User: A phenylalanine juts from a helix of ribosome-binding factor A, beside a sheet lined with small polar and charged residues. This site is the target for a 63-residue minibinder with two helices.

Target sequence: MGKTAGKMPSQRQLRVAEEIRHALVNIFQRGELRDPQLANISVTVSEVRVSPDLKKAIAFVTPFGGGEAEPLITAMGRATPFIRHRLGQELTLKFVPTISFQADHSFDYAERISEVLRSAVSGSKR

Starting binder: SEEREELIEALRILRNRLQRYSQAYFTVVFYSDDEEKRAKYSKKLKRVNRKIRDVERLIEILQ

How does the binder sit?

Advisor: That phenylalanine, the target's Phe107, meets both binder helices. The first also crosses the target's sheet, while the second follows the target helix toward Leu117. All structures and binding outcomes here come from computation, not measurement. Each step is made on, and compared with, the incumbent, meaning the best design so far.

User: Binder Glu6, in the first helix, has no lasting target contact. If Glu6 to Trp were built, would it be expected to beat the starting design?

Advisor: Probably not; they come out even. The tryptophan rests on the target's Met8, but this loop contact seems to add little, and it is not kept.

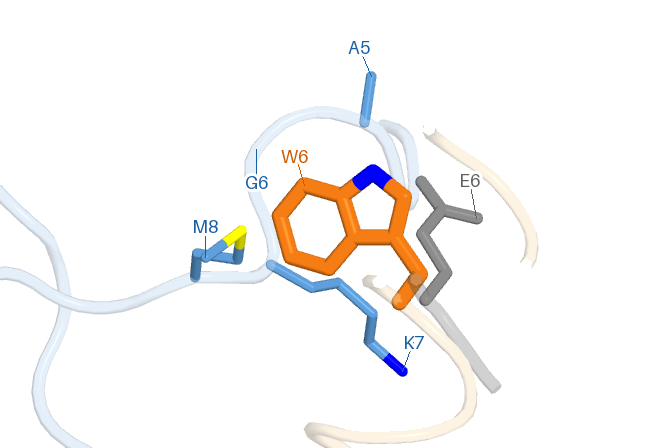
Glu6 to Trp near target Lys7 and Met8, with the old side chain gray, the new one orange and target residues blue. Throughout, dashed lines are the polar contacts of just the one model drawn; the text follows the consensus of the predictions, so the two can differ.

User: Binder Glu9, a turn along, only grazes target Met8. Does Glu9 to Phe make the binder less effective?

Advisor: No, it is predicted to be more effective. The ring lies against the target's Met8 and Pro9, whose nonpolar side chains probably suit it better than they suit a carboxylate. This design becomes the incumbent.

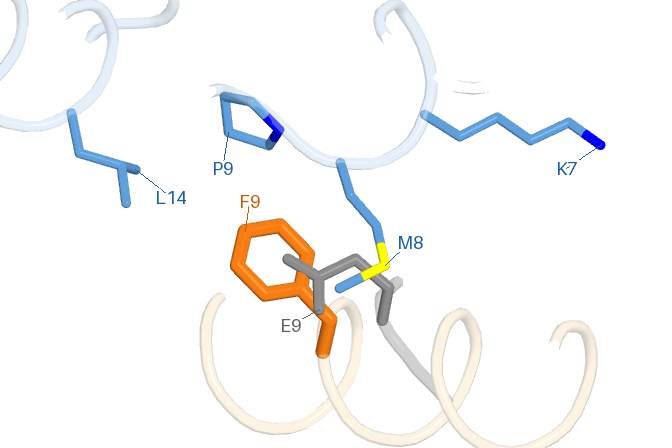
Glu9 to Phe beside target Met8 and Pro9.

User: In the second helix, binder Asp54 hydrogen-bonds to target Ser114 and touches Leu117. Does Asp54 to Val improve binding?

Advisor: No, predicted binding is far worse, so Asp54 stays. The variant cannot be placed reliably, leaving no contacts to interpret, though valine's inability to make that hydrogen bond may matter.

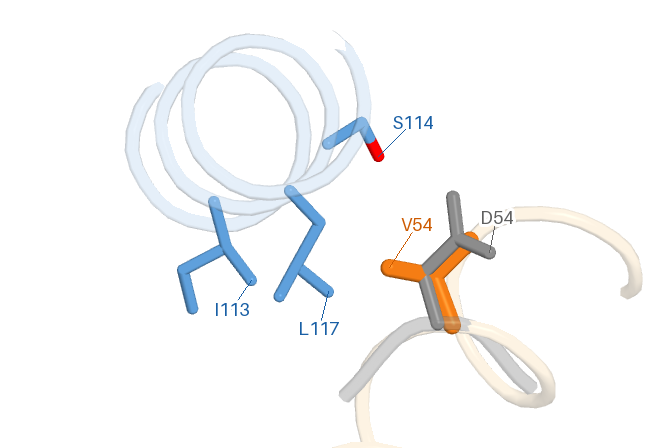
Asp54 to Val with target Ile113, Ser114 and Leu117.

User: Binder Tyr41, in the second helix, leans on the target's loop at Phe64 and Gly65. Gain, loss or no change from Tyr41 to Phe?

Advisor: No real change is predicted. Phenylalanine covers the same residues, suggesting that the hydroxyl is dispensable. Elsewhere, binder Glu2 meets target Thr4. The incumbent keeps Tyr41.

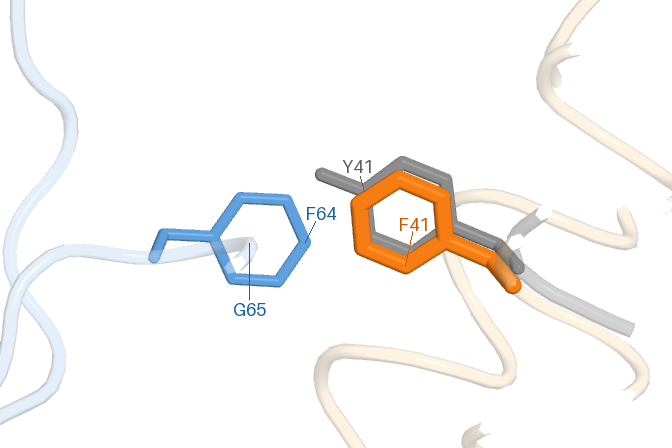
Tyr41 to Phe beside target Phe64 and Gly65.

User: Binder Ile13, in the first helix, just reaches Glu47 on the target's sheet. Would an Ile13 to Met variant outdo the incumbent?

Advisor: Most likely yes, going by the predictions. Methionine settles against Glu47, perhaps because its unbranched chain reaches farther, and binder Arg17 now hydrogen-bonds to target Ser106. Met13 joins Phe9 in the incumbent.

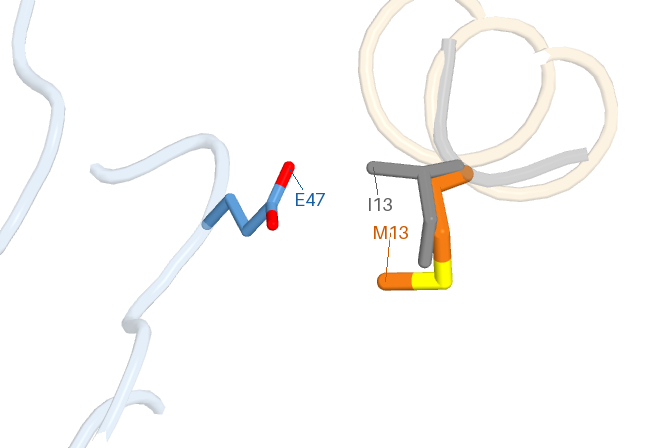
Ile13 to Met next to target Glu47.

User: Binder Tyr21, in the first helix, touches target Thr44, Ser46 and Phe107 and hydrogen-bonds to Thr62 and Asp104. Does Tyr21 to His weaken binding?

Advisor: No, it is modelled as about equally effective. Histidine still meets Thr44, Thr62 and Phe107 and bonds to Asp104, so a smaller polar ring appears sufficient. Tyr21 is retained.

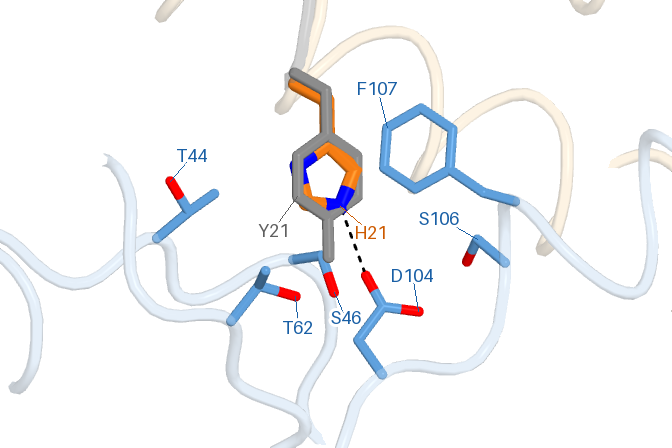
Tyr21 to His among target Thr44, Thr62, Asp104 and Phe107.

User: Next door, binder Arg20 forms a salt bridge with target Glu18, lies against the like-charged Arg21 and hydrogen-bonds to the Ser46 backbone. Does Arg20 to Trp help?

Advisor: No, computed binding is much worse. Tryptophan trades those partners for target Thr44, while binder Met13 slips off target Glu47 and binder Tyr21 fits less closely against target Asp104. Bulk apparently cannot replace the polar links, so Arg20 stays.

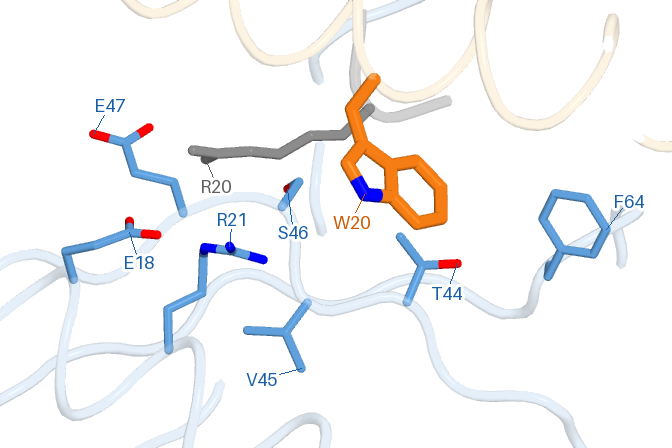
Arg20 to Trp with target Glu18, Arg21, Thr44 and Ser46.

User: Back to binder Asp54, which bonds to target Ser114 and touches Leu117. Is Asp54 to Lys a gain, a loss or neither?

Advisor: A large predicted loss, and it is dropped. Lysine touches both residues but lacks the hydrogen bond and brings positive charge near target Arg118. New contacts elsewhere, with target Phe107 and Leu117, do not compensate. Together with valine, this suggests a preference for a short, acidic hydrogen-bond acceptor.

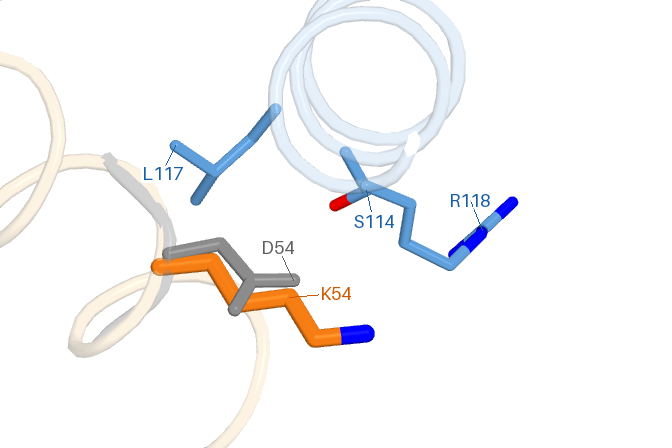
Asp54 to Lys near target Ser114, Leu117 and Arg118.

User: Binder Arg17, in the first helix, forms salt bridges with target Glu47 and Asp104, bonds to Ser106 and touches Ser46, with Arg49 nearby. Binder Leu58, in the second, touches target Ile113. Would Arg17 to Thr plus Leu58 to Phe beat the incumbent?

Advisor: Probably not; the pair is predicted to fall short, and neither is kept. Threonine retains only Ser46, and binder Met13 and Arg20 lose some packing. Phenylalanine spreads over target Ile113, Val116 and Leu117. The lost salt bridges are a plausible cause, but this step cannot separate the two replacements.

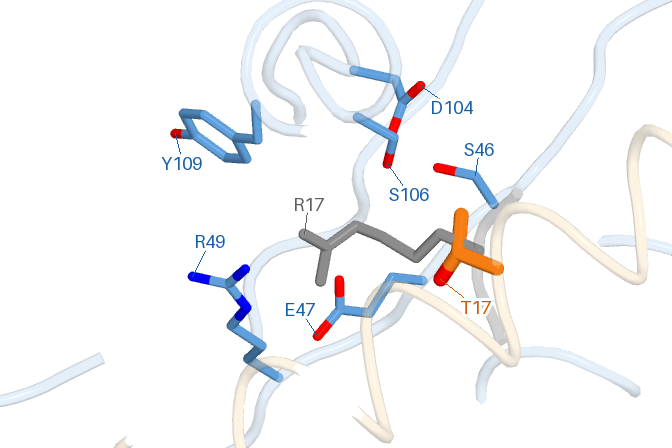
Arg17 to Thr with target Ser46, Glu47, Asp104 and Ser106.

User: Binder Leu14, in the first helix, sits against target Ser106 and Tyr109. Does Leu14 to Val render the binder less effective?

Advisor: Yes, far less effective in the prediction. Valine only brushes those residues, so leucine's extra length probably fills the space between the helices. Binder Lys51 picks up target Phe107 without making up the difference, and the leucine stays.

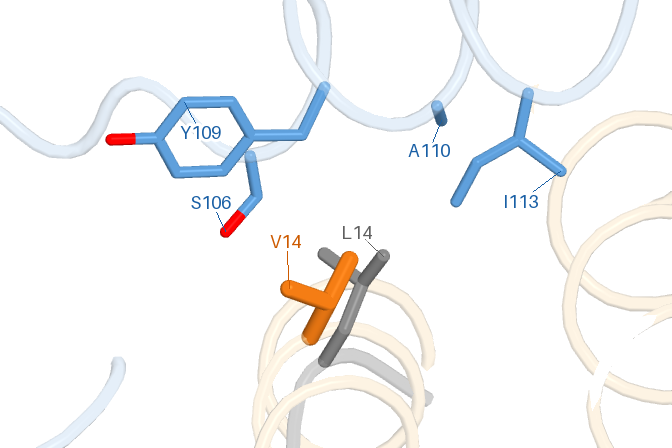
Binder Leu14 to Val facing target Ser106 and Tyr109.

User: Binder Tyr21 spans the target's sheet, Asp104 and Phe107. Does Tyr21 to Met make it bind better?

Advisor: No, it is expected to bind worse and is set aside. Methionine touches only Phe107, which binder Leu18 no longer reaches. Since histidine is tolerated, the position seems to favor a ring that can hydrogen-bond to Asp104.

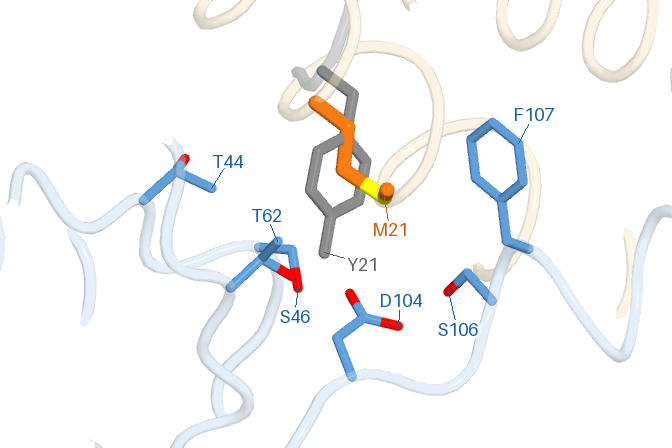
Tyr21 to Met among target Thr44, Thr62, Asp104 and Phe107.

User: Binder Leu11, in the first helix, skims target Ile113, and binder Tyr41 rests on target Phe64 and Gly65. Gain, loss or no change from Leu11 to His with Tyr41 to Phe?

Advisor: Essentially no change in computed binding. Histidine hydrogen-bonds to target Tyr109, phenylalanine keeps the loop contacts, and binder Lys44 bonds to the backbone of target Gly65. The added contacts leave the even result unexplained. The incumbent stands.

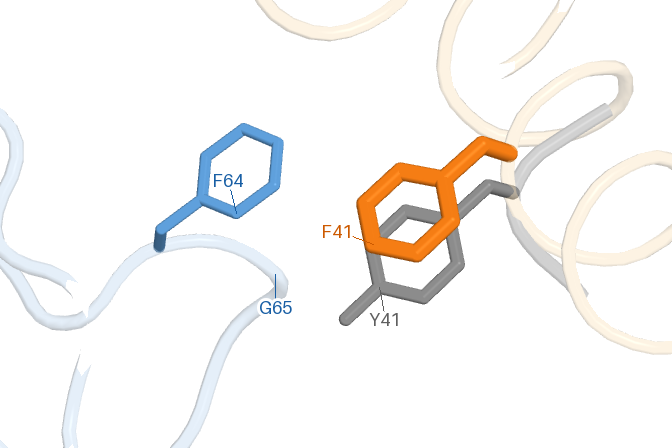
Tyr41 to Phe with target Phe64 and Gly65.

User: Binder Lys51, in the second helix, touches target Ala110 and forms a salt bridge with Glu111. If built, would Lys51 to Arg surpass the incumbent?

Advisor: Probably not; they are predicted to be level. Arginine lies along target Ala110, Glu111 and Ser114, but loses the salt bridge and approaches the target's positive Arg118. These effects may cancel, and Lys51 remains.

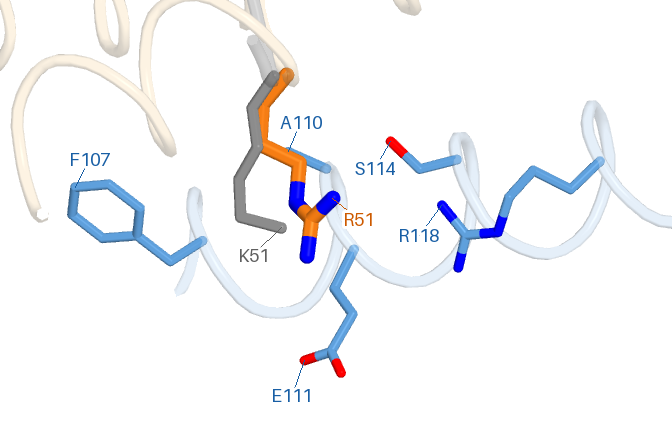
Lys51 to Arg near target Ala110, Glu111, Ser114 and Arg118.

User: Binder Glu2, at the start of the chain, has no stable target partner, while binder Phe9 covers target Met8 and Pro9. Do Glu2 to Ser and Phe9 to Glu together weaken binding?

Advisor: Yes, predicted binding is far weaker, and both are discarded. Serine finds no partner either, and glutamate keeps Met8 but loses Pro9. The earlier gain from Phe9 alone points to the missing ring, although a contribution from Ser2 cannot be excluded.

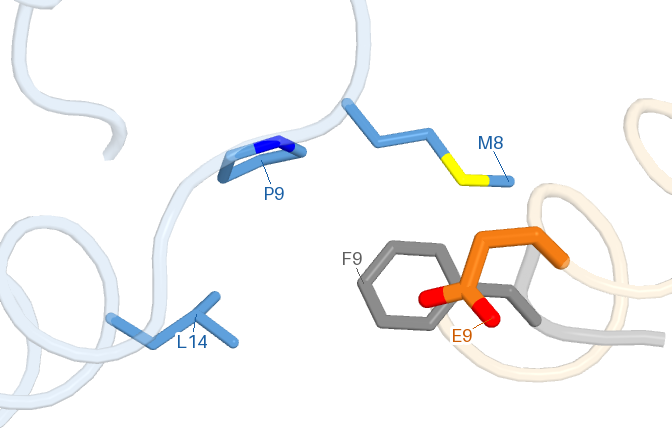
Phe9 to Glu beside target Met8 and Pro9.

User: Binder Arg17 pairs with target Glu47 and Asp104. Does Arg17 to Glu improve binding?

Advisor: No, modelled binding is much worse, so Arg17 stays. No dependable bound arrangement emerges. Repulsion from the two target acids is a reasonable guess, but there are no contacts to confirm it.

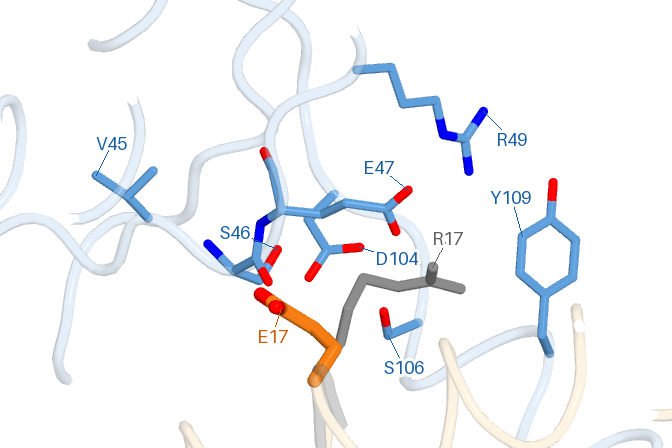
Arg17 to Glu, laid onto the earlier design's pose, with target Glu47, Arg49 and Asp104.

User: Besides Arg17 between those acids, the binder has Val48 in its second helix, against target Phe107. Gain, loss or no change from Arg17 to Phe with Val48 to Ser?

Advisor: A large computed loss, and neither is adopted. The binder's placement is too uncertain to read contacts from. Removing the charge or the nonpolar cover on Phe107 could each hurt, and their shares are unknown.

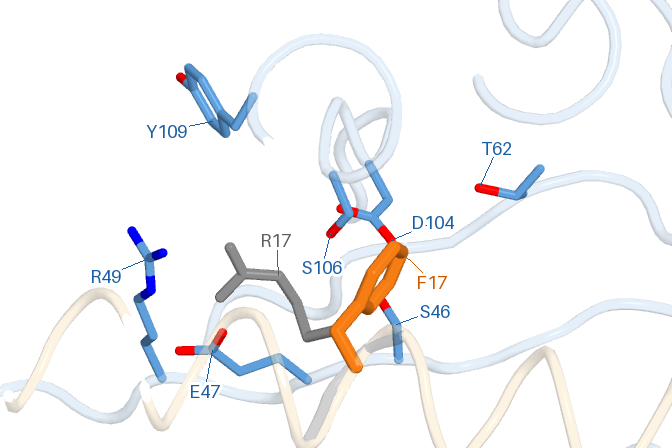
Arg17 to Phe, overlaid on the earlier design's pose, with target Glu47, Asp104 and Ser106.

User: Binder Met13 rests on target Glu47, and binder Arg47, in the second helix, makes no consistent target contact. Would Met13 to Arg plus Arg47 to Tyr beat the incumbent?

Advisor: Most likely, yes; predicted binding improves. Arg13 forms a salt bridge with target Glu47 and touches Pro9 and Arg49, despite the latter's like charge. Tyr47 meets target Phe107, and binder Leu11 closes on target Ile113. The charge pair, the aromatic contact or both may be responsible. Both replacements enter the incumbent.

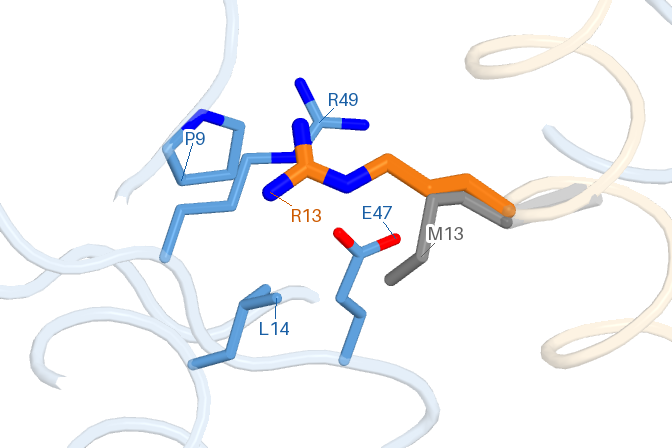
Met13 to Arg near target Pro9, Glu47 and Arg49.

User: In this incumbent, binder Arg17 still bridges target Glu47 and Asp104 and bonds to Ser106. Does Arg17 to Glu make this version less effective?

Advisor: Yes, it is predicted to be far less effective. Glutamate keeps the Ser106 bond and touches target Ser46 and Glu47, but puts negative charge beside both acids. Repulsion likely replaces attraction, even with binder Arg13 nearby. Arg17 is kept.

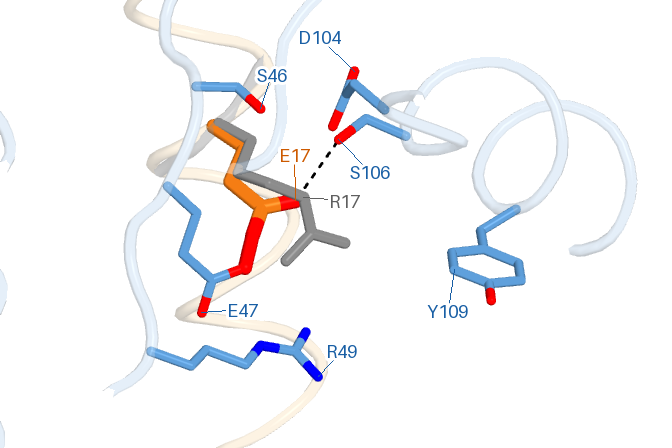
Arg17 to Glu among target Ser46, Glu47, Asp104 and Ser106.

User: Binder Leu18, in the first helix, nestles against target Ser106, Phe107 and Ala110. Does Leu18 to Gln strengthen binding?

Advisor: No, expected binding falls sharply, and Leu18 stays. Glutamine still touches Phe107 and Ala110 and hydrogen-bonds to Ser106, while binder Arg17 loses its own bond to that serine. Burying an amide in a largely nonpolar spot, and competing with Arg17, may both be costly.

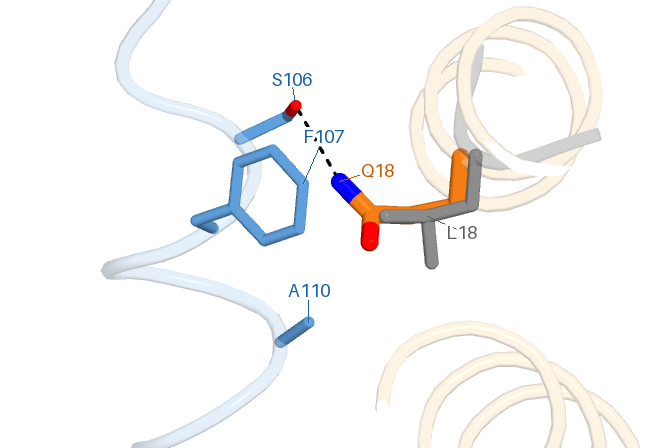
Leu18 to Gln against target Ser106, Phe107 and Ala110.

User: Which design is best overall?

Advisor: The one carrying Glu9 to Phe, Ile13 to Arg (by way of Met) and Arg47 to Tyr. It is predicted to bind far better than the start, with a confidently modelled interface.

Its sequence: SEEREELIFALRRLRNRLQRYSQAYFTVVFYSDDEEKRAKYSKKLKYVNRKIRDVERLIEILQ

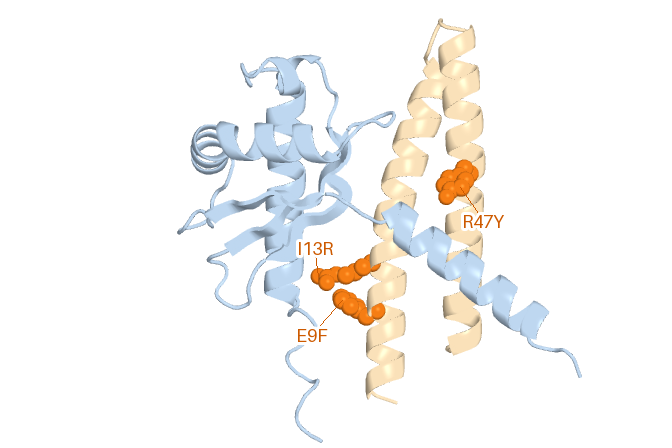
The whole final complex, with the target pale blue, the binder pale orange and side chains that differ from the start as orange spheres.

User: What does this target want from a binder?

Advisor: The predictions favor positive charge facing the target's acids, with binder Arg17 between target Glu47 and Asp104, and binder Arg20 at target Glu18. Beside these, they favor leucines at binder positions 14 and 18, filling the space against the target helix from Ser106 to Ala110. Binder position 21 suits a hydrogen-bonding ring, Tyr or His, and position 54 suits an aspartate reaching target Ser114.

The predicted gains lie around that core. They come from a phenylalanine at binder position 9 over target Met8 and Pro9, and from a long side chain at position 13 reaching target Glu47. Arginine there is supported only together with binder Tyr47 on target Phe107.

The replacements tried at binder positions 6, 11, 41 and 51 make little computed difference, so extra contacts alone are no guarantee. The predictions argue against removing or reversing the charge at binder positions 17 and 20, shortening the leucine at 14, putting an amide at 18, exchanging the ring at 21 for methionine, or placing valine or lysine at 54.